# Shaping an antibody against a DUF2835 protein

How does an antibody grip a surface that mixes positive charge with oily patches? This site, on a DUF2835 family protein from Shewanellaceae, presents arginines, tyrosines and aliphatic side chains, largely on helices. All structures and outcomes here are computed rather than measured, and may be mistaken.

Target sequence: MEFTFSISVSAKQYLAFYQGAATHVDVIDDTGRHLQINARYFRSFVTVSGIQGRFKLTLDSNGSFIELNRL

Starting antibody Fv: VH: EVQLQQSGTVLARPGASVKMSCEASGYVSSDDEMHWVKQRPGQGLEWIGAIELVNGLTSYIQKFKGKAKLTAVTSTTSVYMELSSLTNEDSAVYYCTLESMRTGHFYWGQGTLVTVSA VL: EIVLTQSPVTLSVTPGDSVSLSCRASRDIVYFLHWFQQTSHESPRLLIKYATTRASGIPSRFSGSGSGTDFTLSINSVETEDFGMYFCQQSKTDVYTFGGGTKLEIK

This is the structural model for those sequences.
């Protein structure tokens, strides 16, 4: 299963996931589907500007994470 | 709190394989990750790899690809590491450490001593 | 793989001294840097997570600073229990790495 979406999260907002606020980022994909994505999968994309841009999430048939790619 | 219990000391011959275990107890989330770390006598810490408890997804540092294999039991919080083709360079203490995804804290096992000798 | 370079390799100090330990990353790791202490034949313990956040139960004499590629662990007024090894670790990607360590020893 593939999902495409835009995200804009500041570096400060992303750090809050590791300070006990929450473990998942909530997004709405391009077709209106709601996703809860474990924040850990965005970690490699984080910069001083946080996480900005468009992404593709790939899940297996059971809904388990396969990969997250920047578009 | 979380406690990690590791399996006992291993004495092995060169060329053999060893499989060691790490069992977590206390508050463990399926989102948490188990990491493995090598420490040779008098030396620093060397990261080997990690496994996600929820899905068994693994990552390894290049040096340990093909050398270490991490597995998890789906019904428990137990993780295993198998080291293959043992040499004297594999003689070390091996730690497991649980990374809490909620807090970012690391909980450490007591270590497993592996001694490889001819 | 992201290389972490710790300096100095060894610090010899007297209890009561204040010290700074450096960790430098080979590329930008934002704040994904942690500090661990390992004293006398024991498992490592977490001191500082995400560059600046002190772990629960860690004395306030320990503090972390820095971001990007340059990070510092500061120990204000070293106590006898603080002697041992200090390691930085990065978690920027799914492949973590440790620095080579700094030994804090009594002069």
């Amino acid at each position: 299963m593939e999902f495409t979406f835009s995200i804009s999260v500041s570096a400060k907002q992303y750090l809050a996931f590791y300070q006990g606020a929450a473990t998942h980022v909530d997004v709405i994909d391009d077709t209106g589907r709601h996703l809860q994505i474990n924040a850990r999968y965005f970690r490699s994309f984080v910069t001083v500007s946080g996480i900005q841009g468009r992404f593709k999430l790939t899940l297996d048939s059971n809904g388990s994470f396969i990969e997250l790619n920047r578009l | 709190e979380v406690q990690l219990q590791q399996s006992g000391t291993v004495l092995a011959r060169p060329g053999a394989s060893v499989k060691m275990s790490c069992e977590a107890s206390g508050y463990v989330s399926s989102d948490d990750e188990m990491h493995w770390v090598k420490q040779r006598p008098g030396q620093g810490l060397e990261w080997i790899g990690a496994i996600e408890l929820v899905n068994g997804l693994t990552s390894y540092i290049q040096k340990f690809k093909g050398k270490a294999k991490l597995t998890a039991v789906t019904s428990t919080t137990s993780v295993y590491m198998e080291l293959s083709s043992l040499t004297n360079e594999d003689s070390a203490v091996y730690y497991c450490t649980l990374e809490s995804m909620r807090t970012g804290h690391f909980y450490w096992g007591q270590g497993t001593l592996v001694t490889v000798s001819a | 793989e992201i290389v972490l370079t710790q300096s100095p390799v060894t610090l010899s100090v007297t209890p009561g001294d204040s010290v700074s330990l450096s960790c430098r990353a080979s590329r930008d790791i934002v704040y994904f840097l942690h500090w661990f202490q390992q004293t006398s034949h024991e498992s490592p313990r977490l001191l500082i997570k995400y560059a600046t956040t002190r772990a629960s139960g860690i004395p306030s004499r320990f503090s972390g600073s820095g971001s990007g590629t340059d990070f510092t662990l500061s120990i204000n007024s070293v106590e006898t229990e603080d002697f041992g090894m200090y390691f930085c670790q990065q978690s920027k990607t799914d492949v973590y790495t440790f620095g080579g360590g700094t030994k804090l020893e009594i002069k």

HC and LC mark the antibody's heavy and light chains, each numbered sequentially. Every mutant is compared with the baseline, the best design so far.

## Around target R40 and R43

HC D31 makes a backbone hydrogen bond to target R40, and LC K92 hydrogen bonds to the backbone of target R43, S44 and V46. Where does HC D31W with LC K92N belong: stronger binder, weaker binder or no change?

Prediction: A much weaker binder. The complex cannot be modelled reliably. Asparagine may be too short to replace lysine's bonds, or tryptophan too bulky, but the pair cannot be separated.

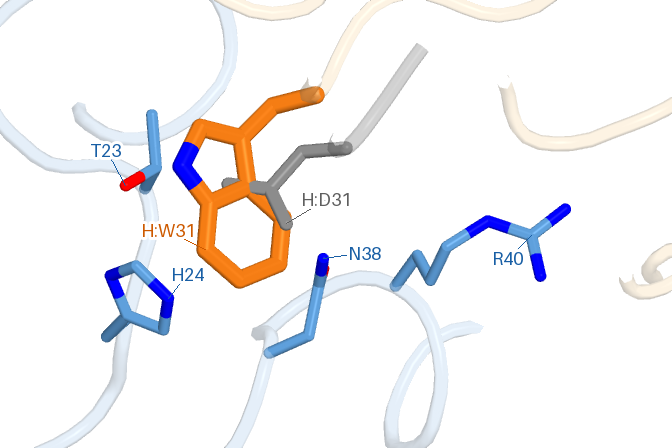
HC D31W near target T23, H24, N38 and R40, with old side chains gray, new ones orange and target residues blue. Dashes in these pictures mark polar contacts in a single prediction; only those that persist from model to model count as bonds in the text.

LC S91 makes a backbone hydrogen bond to target R43. Is LC S91F beneficial, detrimental or neutral?

Prediction: Beneficial, and this mutant becomes the baseline. The bond survives, the ring lies against target R43, and LC T93 adds a backbone bond to that arginine. LC Y96 loses its packing there, and HC R102 its bond to target G20. An aromatic face probably suits arginine's long, flat-tipped side chain.

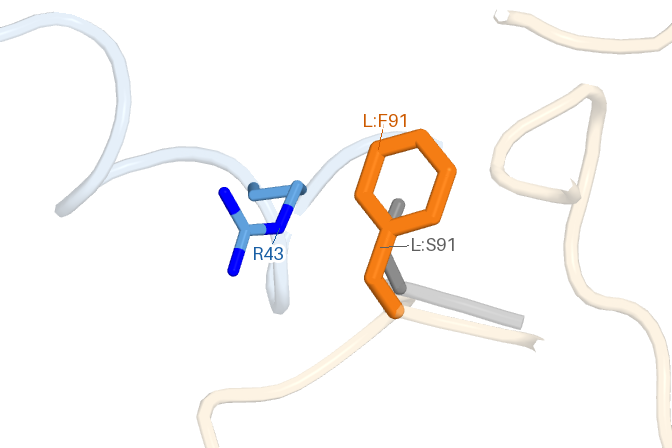
LC S91F beside target R43.

HC R102 only grazes target T23, while LC F91 covers target R43 and bonds to it through the backbone. Should we worry about HC R102E with LC F91D?

Prediction: Yes, binding is expected to worsen. LC D91 forms a salt bridge with target R43 and HC E102 brushes target G20, but HC N55 loses its bond to target Y41. Charge pairing may be a poor trade for the ring, though either swap could be responsible.

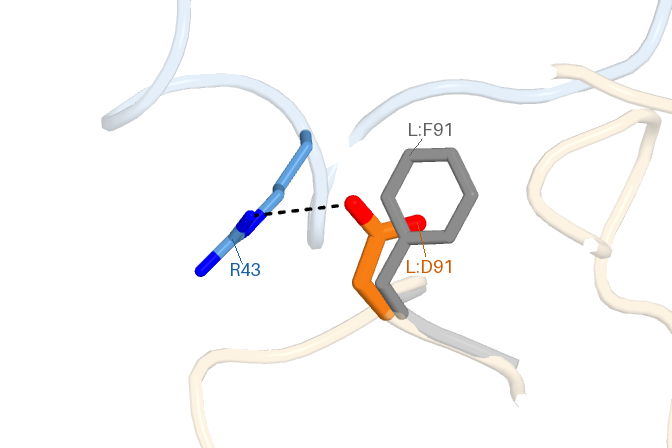
LC F91D beside target R43.

LC F32 nestles among target Y14, R43 and V46, and LC K92 bonds to the backbone of target R43, S44 and V46. Does LC F32Y with LC K92W reduce affinity?

Prediction: Yes, modelled affinity falls sharply, and no dependable arrangement emerges. Tryptophan lacks lysine's flexible reach and charged tip, while tyrosine's hydroxyl might crowd a snug spot.

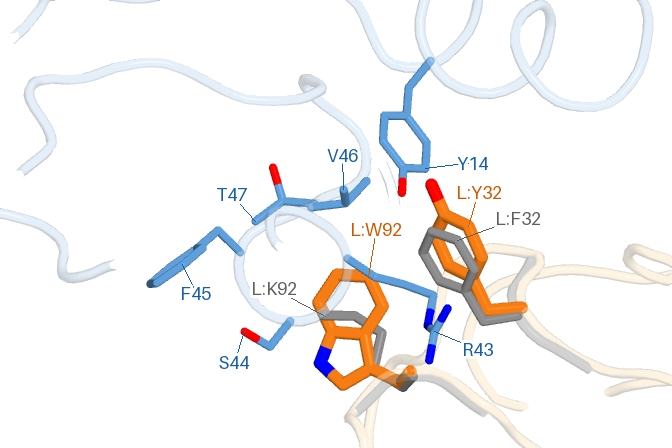
LC K92W and F32Y laid onto the baseline's pose, near target Y14 and R43 through T47.

## The first and second CDR loops

HC D32 lightly touches target R40, and HC L57 rests against target F65. Does HC D32L with HC L57F give a stronger binder, a weaker binder or no change?

Prediction: A much weaker binder. HC L32 has no lasting contact, and HC F57 merely skims target I66. HC D31 loses its bond to target R40, and HC E52 its packing there. Removing nearby negative charge or enlarging the leucine may unsettle this region.

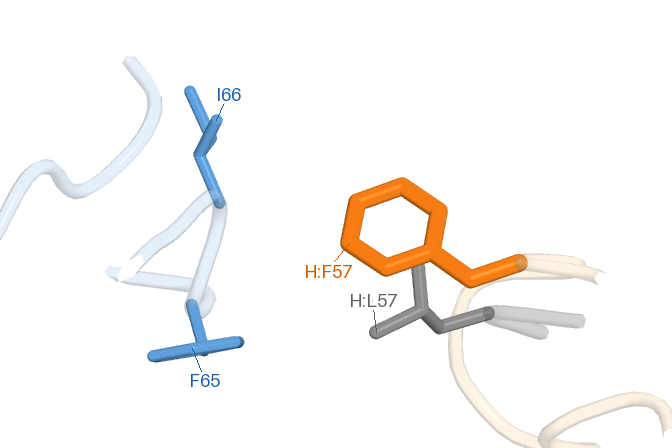
HC L57F near target F65 and I66.

LC Y31 bonds to the backbone of target A11 and L15 and leans on the latter; LC F32 contacts target Y14, R43 and V46. Which label fits LC Y31F with LC F32L: beneficial, detrimental or neutral?

Prediction: Neutral, so the baseline stays. LC F31 now meets target Y14, L15 and Y18, and LC L32 meets target Y18. New nonpolar contacts may offset the lost hydrogen bonds and the weakened hold of HC E33 and E52 on target R40.

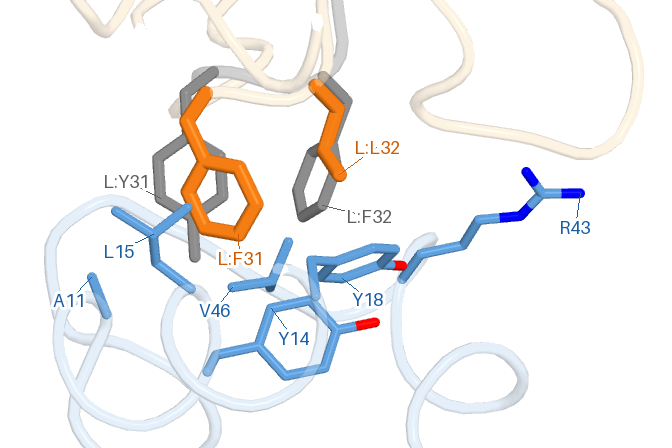
LC Y31F and F32L among target A11, Y14, L15, Y18, R43 and V46.

HC D31 has its backbone bond to target R40, and LC K92 its bonds to target R43, S44 and V46. Could HC D31R with LC K92W wreck binding?

Prediction: Yes, binding is predicted to worsen greatly, with no trustworthy placement of the antibody. The new arginine could repel target R40. Every mutant replacing LC K92 fares this way, which implicates the lysine, although it is never swapped alone.

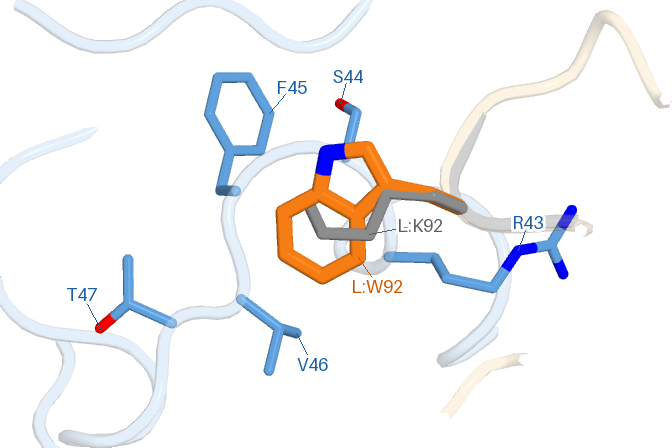
LC K92W laid onto the baseline's pose, near target R43 through T47.

LC F32 sits against target Y14, R43 and V46. Does LC F32L alone reduce affinity?

Prediction: Yes, computed affinity decreases. Leucine only just reaches target R43 and V46, and LC F91 loses its hold on target R43. The ring probably fills space and supports its neighbor. In the earlier pairing, LC Y31F apparently compensates for its loss.

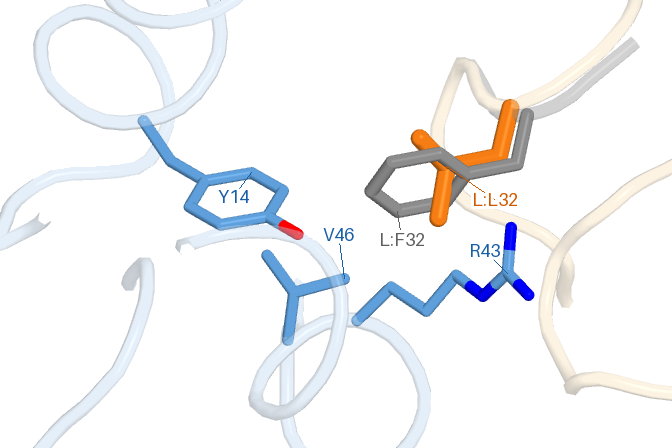
LC F32L near target Y14, R43 and V46.

HC E52 lies against target R40 and Y41, making a salt bridge to the first and a hydrogen bond to the second. Which bin takes HC E52K: stronger binder, weaker binder or no change?

Prediction: A weaker binder. Lysine keeps no consistent contact, and HC D31, N55 and L57 lose their links to target R40, Y41 and F65, respectively. Repulsion from target R40 is a likely cause.

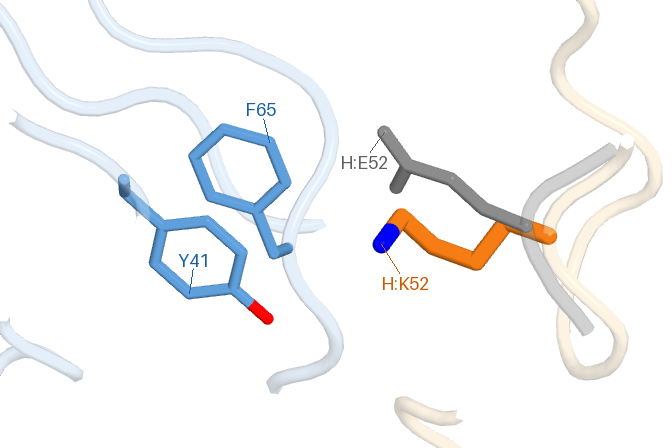
HC E52K near target Y41 and F65, with the old binder laid onto the new pose.

## Target L15, Y18 and the rim

HC V54 has no regular target contact, while LC Y50 presses against target L15 and Y18. Is HC V54E with LC Y50I beneficial, detrimental or neutral?

Prediction: Strongly beneficial, and both swaps enter the baseline. LC I50 keeps both contacts, LC F91 gains one with target Y18, and HC E54 stays clear of the target. Compact isoleucine may allow a closer fit, though glutamate could contribute longer-range attraction.

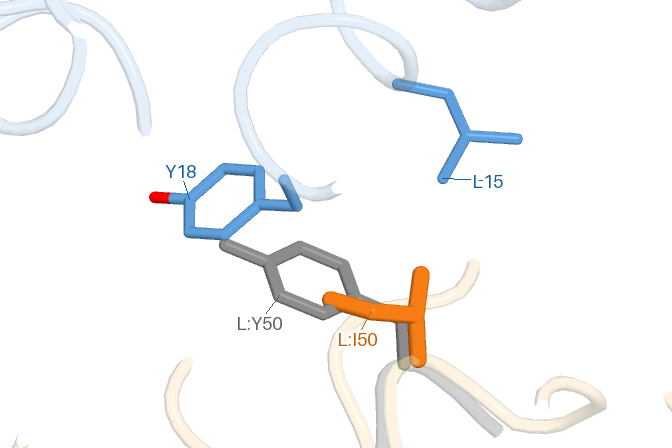
LC Y50I beside target L15 and Y18.

HC R102 skims target G20 and T23, and HC H105 makes no sustained contact. Is HC R102Y with HC H105S cause for concern?

Prediction: No, it seems to leave binding alone, and the baseline stands. HC Y102 settles against target T23, while HC S105 remains uninvolved. This peripheral contact apparently adds little.

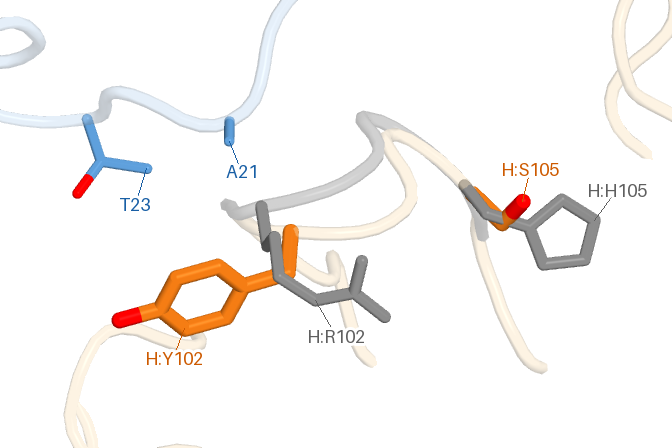
HC R102Y and H105S, with target A21 and T23.

LC D28 brushes target V48, and LC Y31 both contacts target A11 and L15 and bonds to their backbone. Does LC D28T with LC Y31A reduce affinity?

Prediction: No, modelled affinity seems steady, and neither swap is kept. LC T28 loses touch, but LC A31 still meets target L15. LC F32 takes over from LC I50 against that leucine, suggesting that neighbors can cover for the tyrosine.

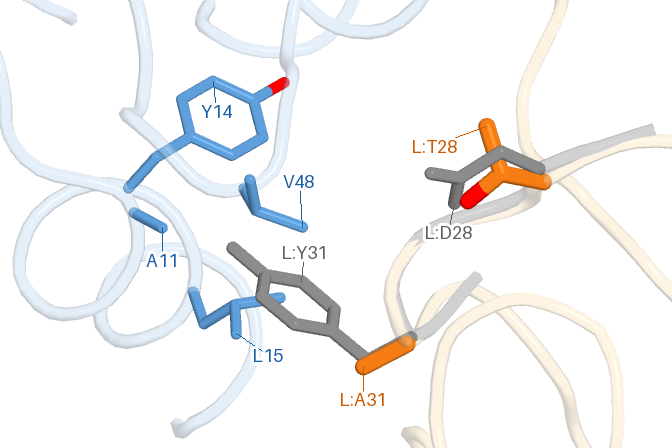
LC Y31A and D28T near target A11, Y14, L15 and V48.

Neither HC S100 nor HC T103 stays in contact with the target. Does HC S100A with HC T103E make a stronger binder, a weaker binder or no change?

Prediction: A stronger binder, and the new baseline. Neither new residue engages the target, and HC M101 stops resting on target R40. The contacts do not explain the gain.

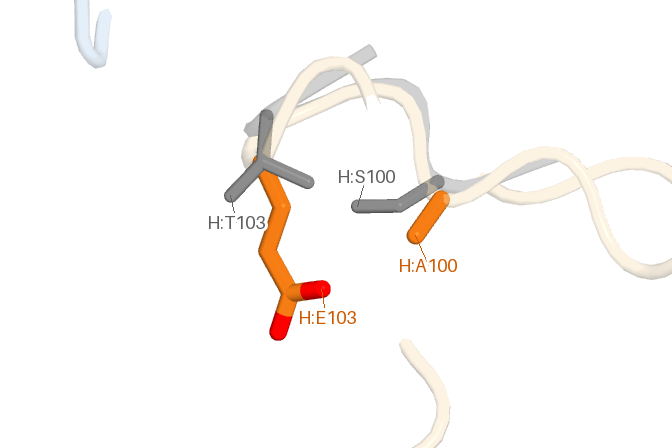
HC T103E and S100A, with no target residue close enough to draw.

LC I50 fits against target L15 and Y18. Would you label LC I50F beneficial, detrimental or neutral?

Prediction: Detrimental. Phenylalanine keeps both contacts and even adds target Q19. Together with the earlier tyrosine result, this suggests that a compact side chain fits better here than a ring.

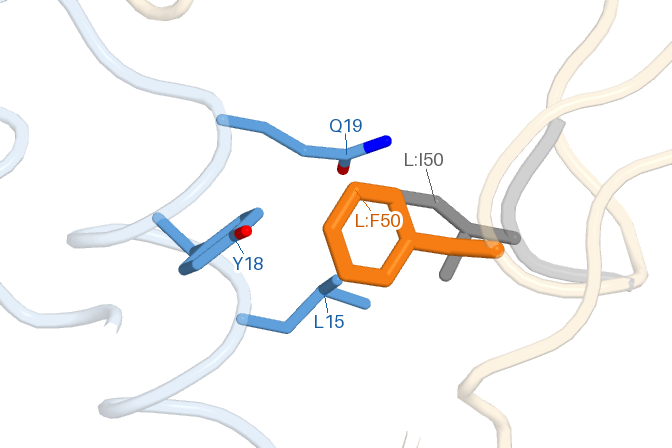
LC I50F beside target L15, Y18 and Q19.

LC Y31 contacts target A11 and L15 and bonds to their backbone, while LC Y96 grazes target R43. Should we fear for binding with LC Y31F and LC Y96R?

Prediction: No, computed binding is about the same, and the baseline holds. LC F31 keeps the packing without the hydrogen bonds. LC R96 puts positive charge near target R43, a cost that may be small or offset by LC V30 newly meeting target V48.

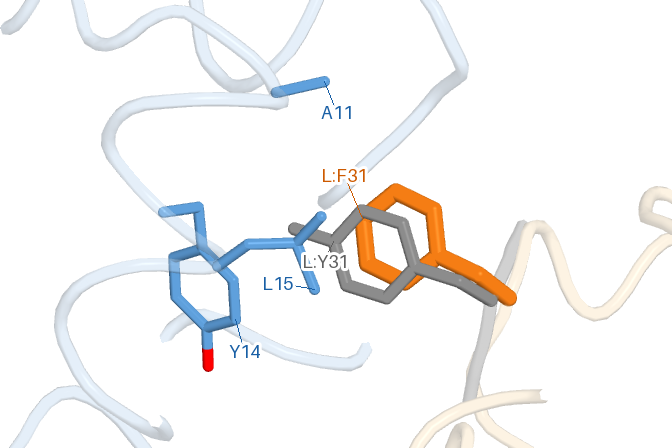
LC Y31F near target A11, Y14 and L15.

## The whole interface

The best design carries HC V54E, S100A and T103E with LC Y50I and S91F. It is predicted to bind far better than the start, with a confidently modelled interface.

Final sequence: VH: EVQLQQSGTVLARPGASVKMSCEASGYVSSDDEMHWVKQRPGQGLEWIGAIELENGLTSYIQKFKGKAKLTAVTSTTSVYMELSSLTNEDSAVYYCTLEAMREGHFYWGQGTLVTVSA VL: EIVLTQSPVTLSVTPGDSVSLSCRASRDIVYFLHWFQQTSHESPRLLIKIATTRASGIPSRFSGSGSGTDFTLSINSVETEDFGMYFCQQFKTDVYTFGGGTKLEIK

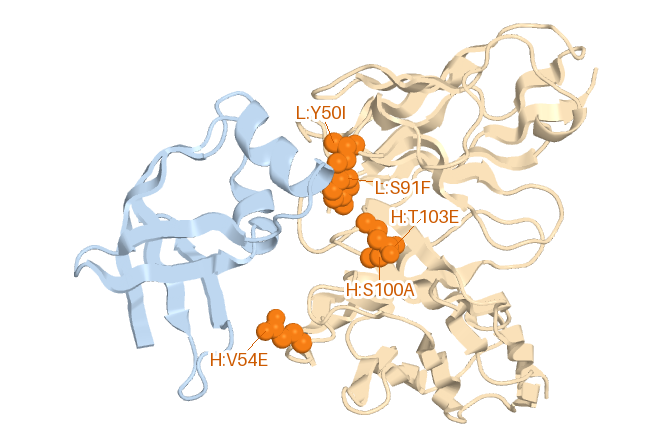
The final complex, target pale blue and binder pale orange, with side chains that differ from the start as orange spheres.

The predictions favor treating the two target arginines differently. Target R40 and neighboring Y41 suit acidic and polar partners at HC E33, E52 and N55. Target R43 suits aromatic cover from LC F32 and F91, with LC K92 bonding to the adjoining backbone. Target L15 and Y18 favor a compact hydrophobe at LC 50, while LC 31 appears tolerant.

The predictions argue against positive charge at HC 52, a ring at LC 50 and shrinking LC F32 alone. On evidence from paired swaps, they also favor keeping LC K92 and HC D31, D32 and L57.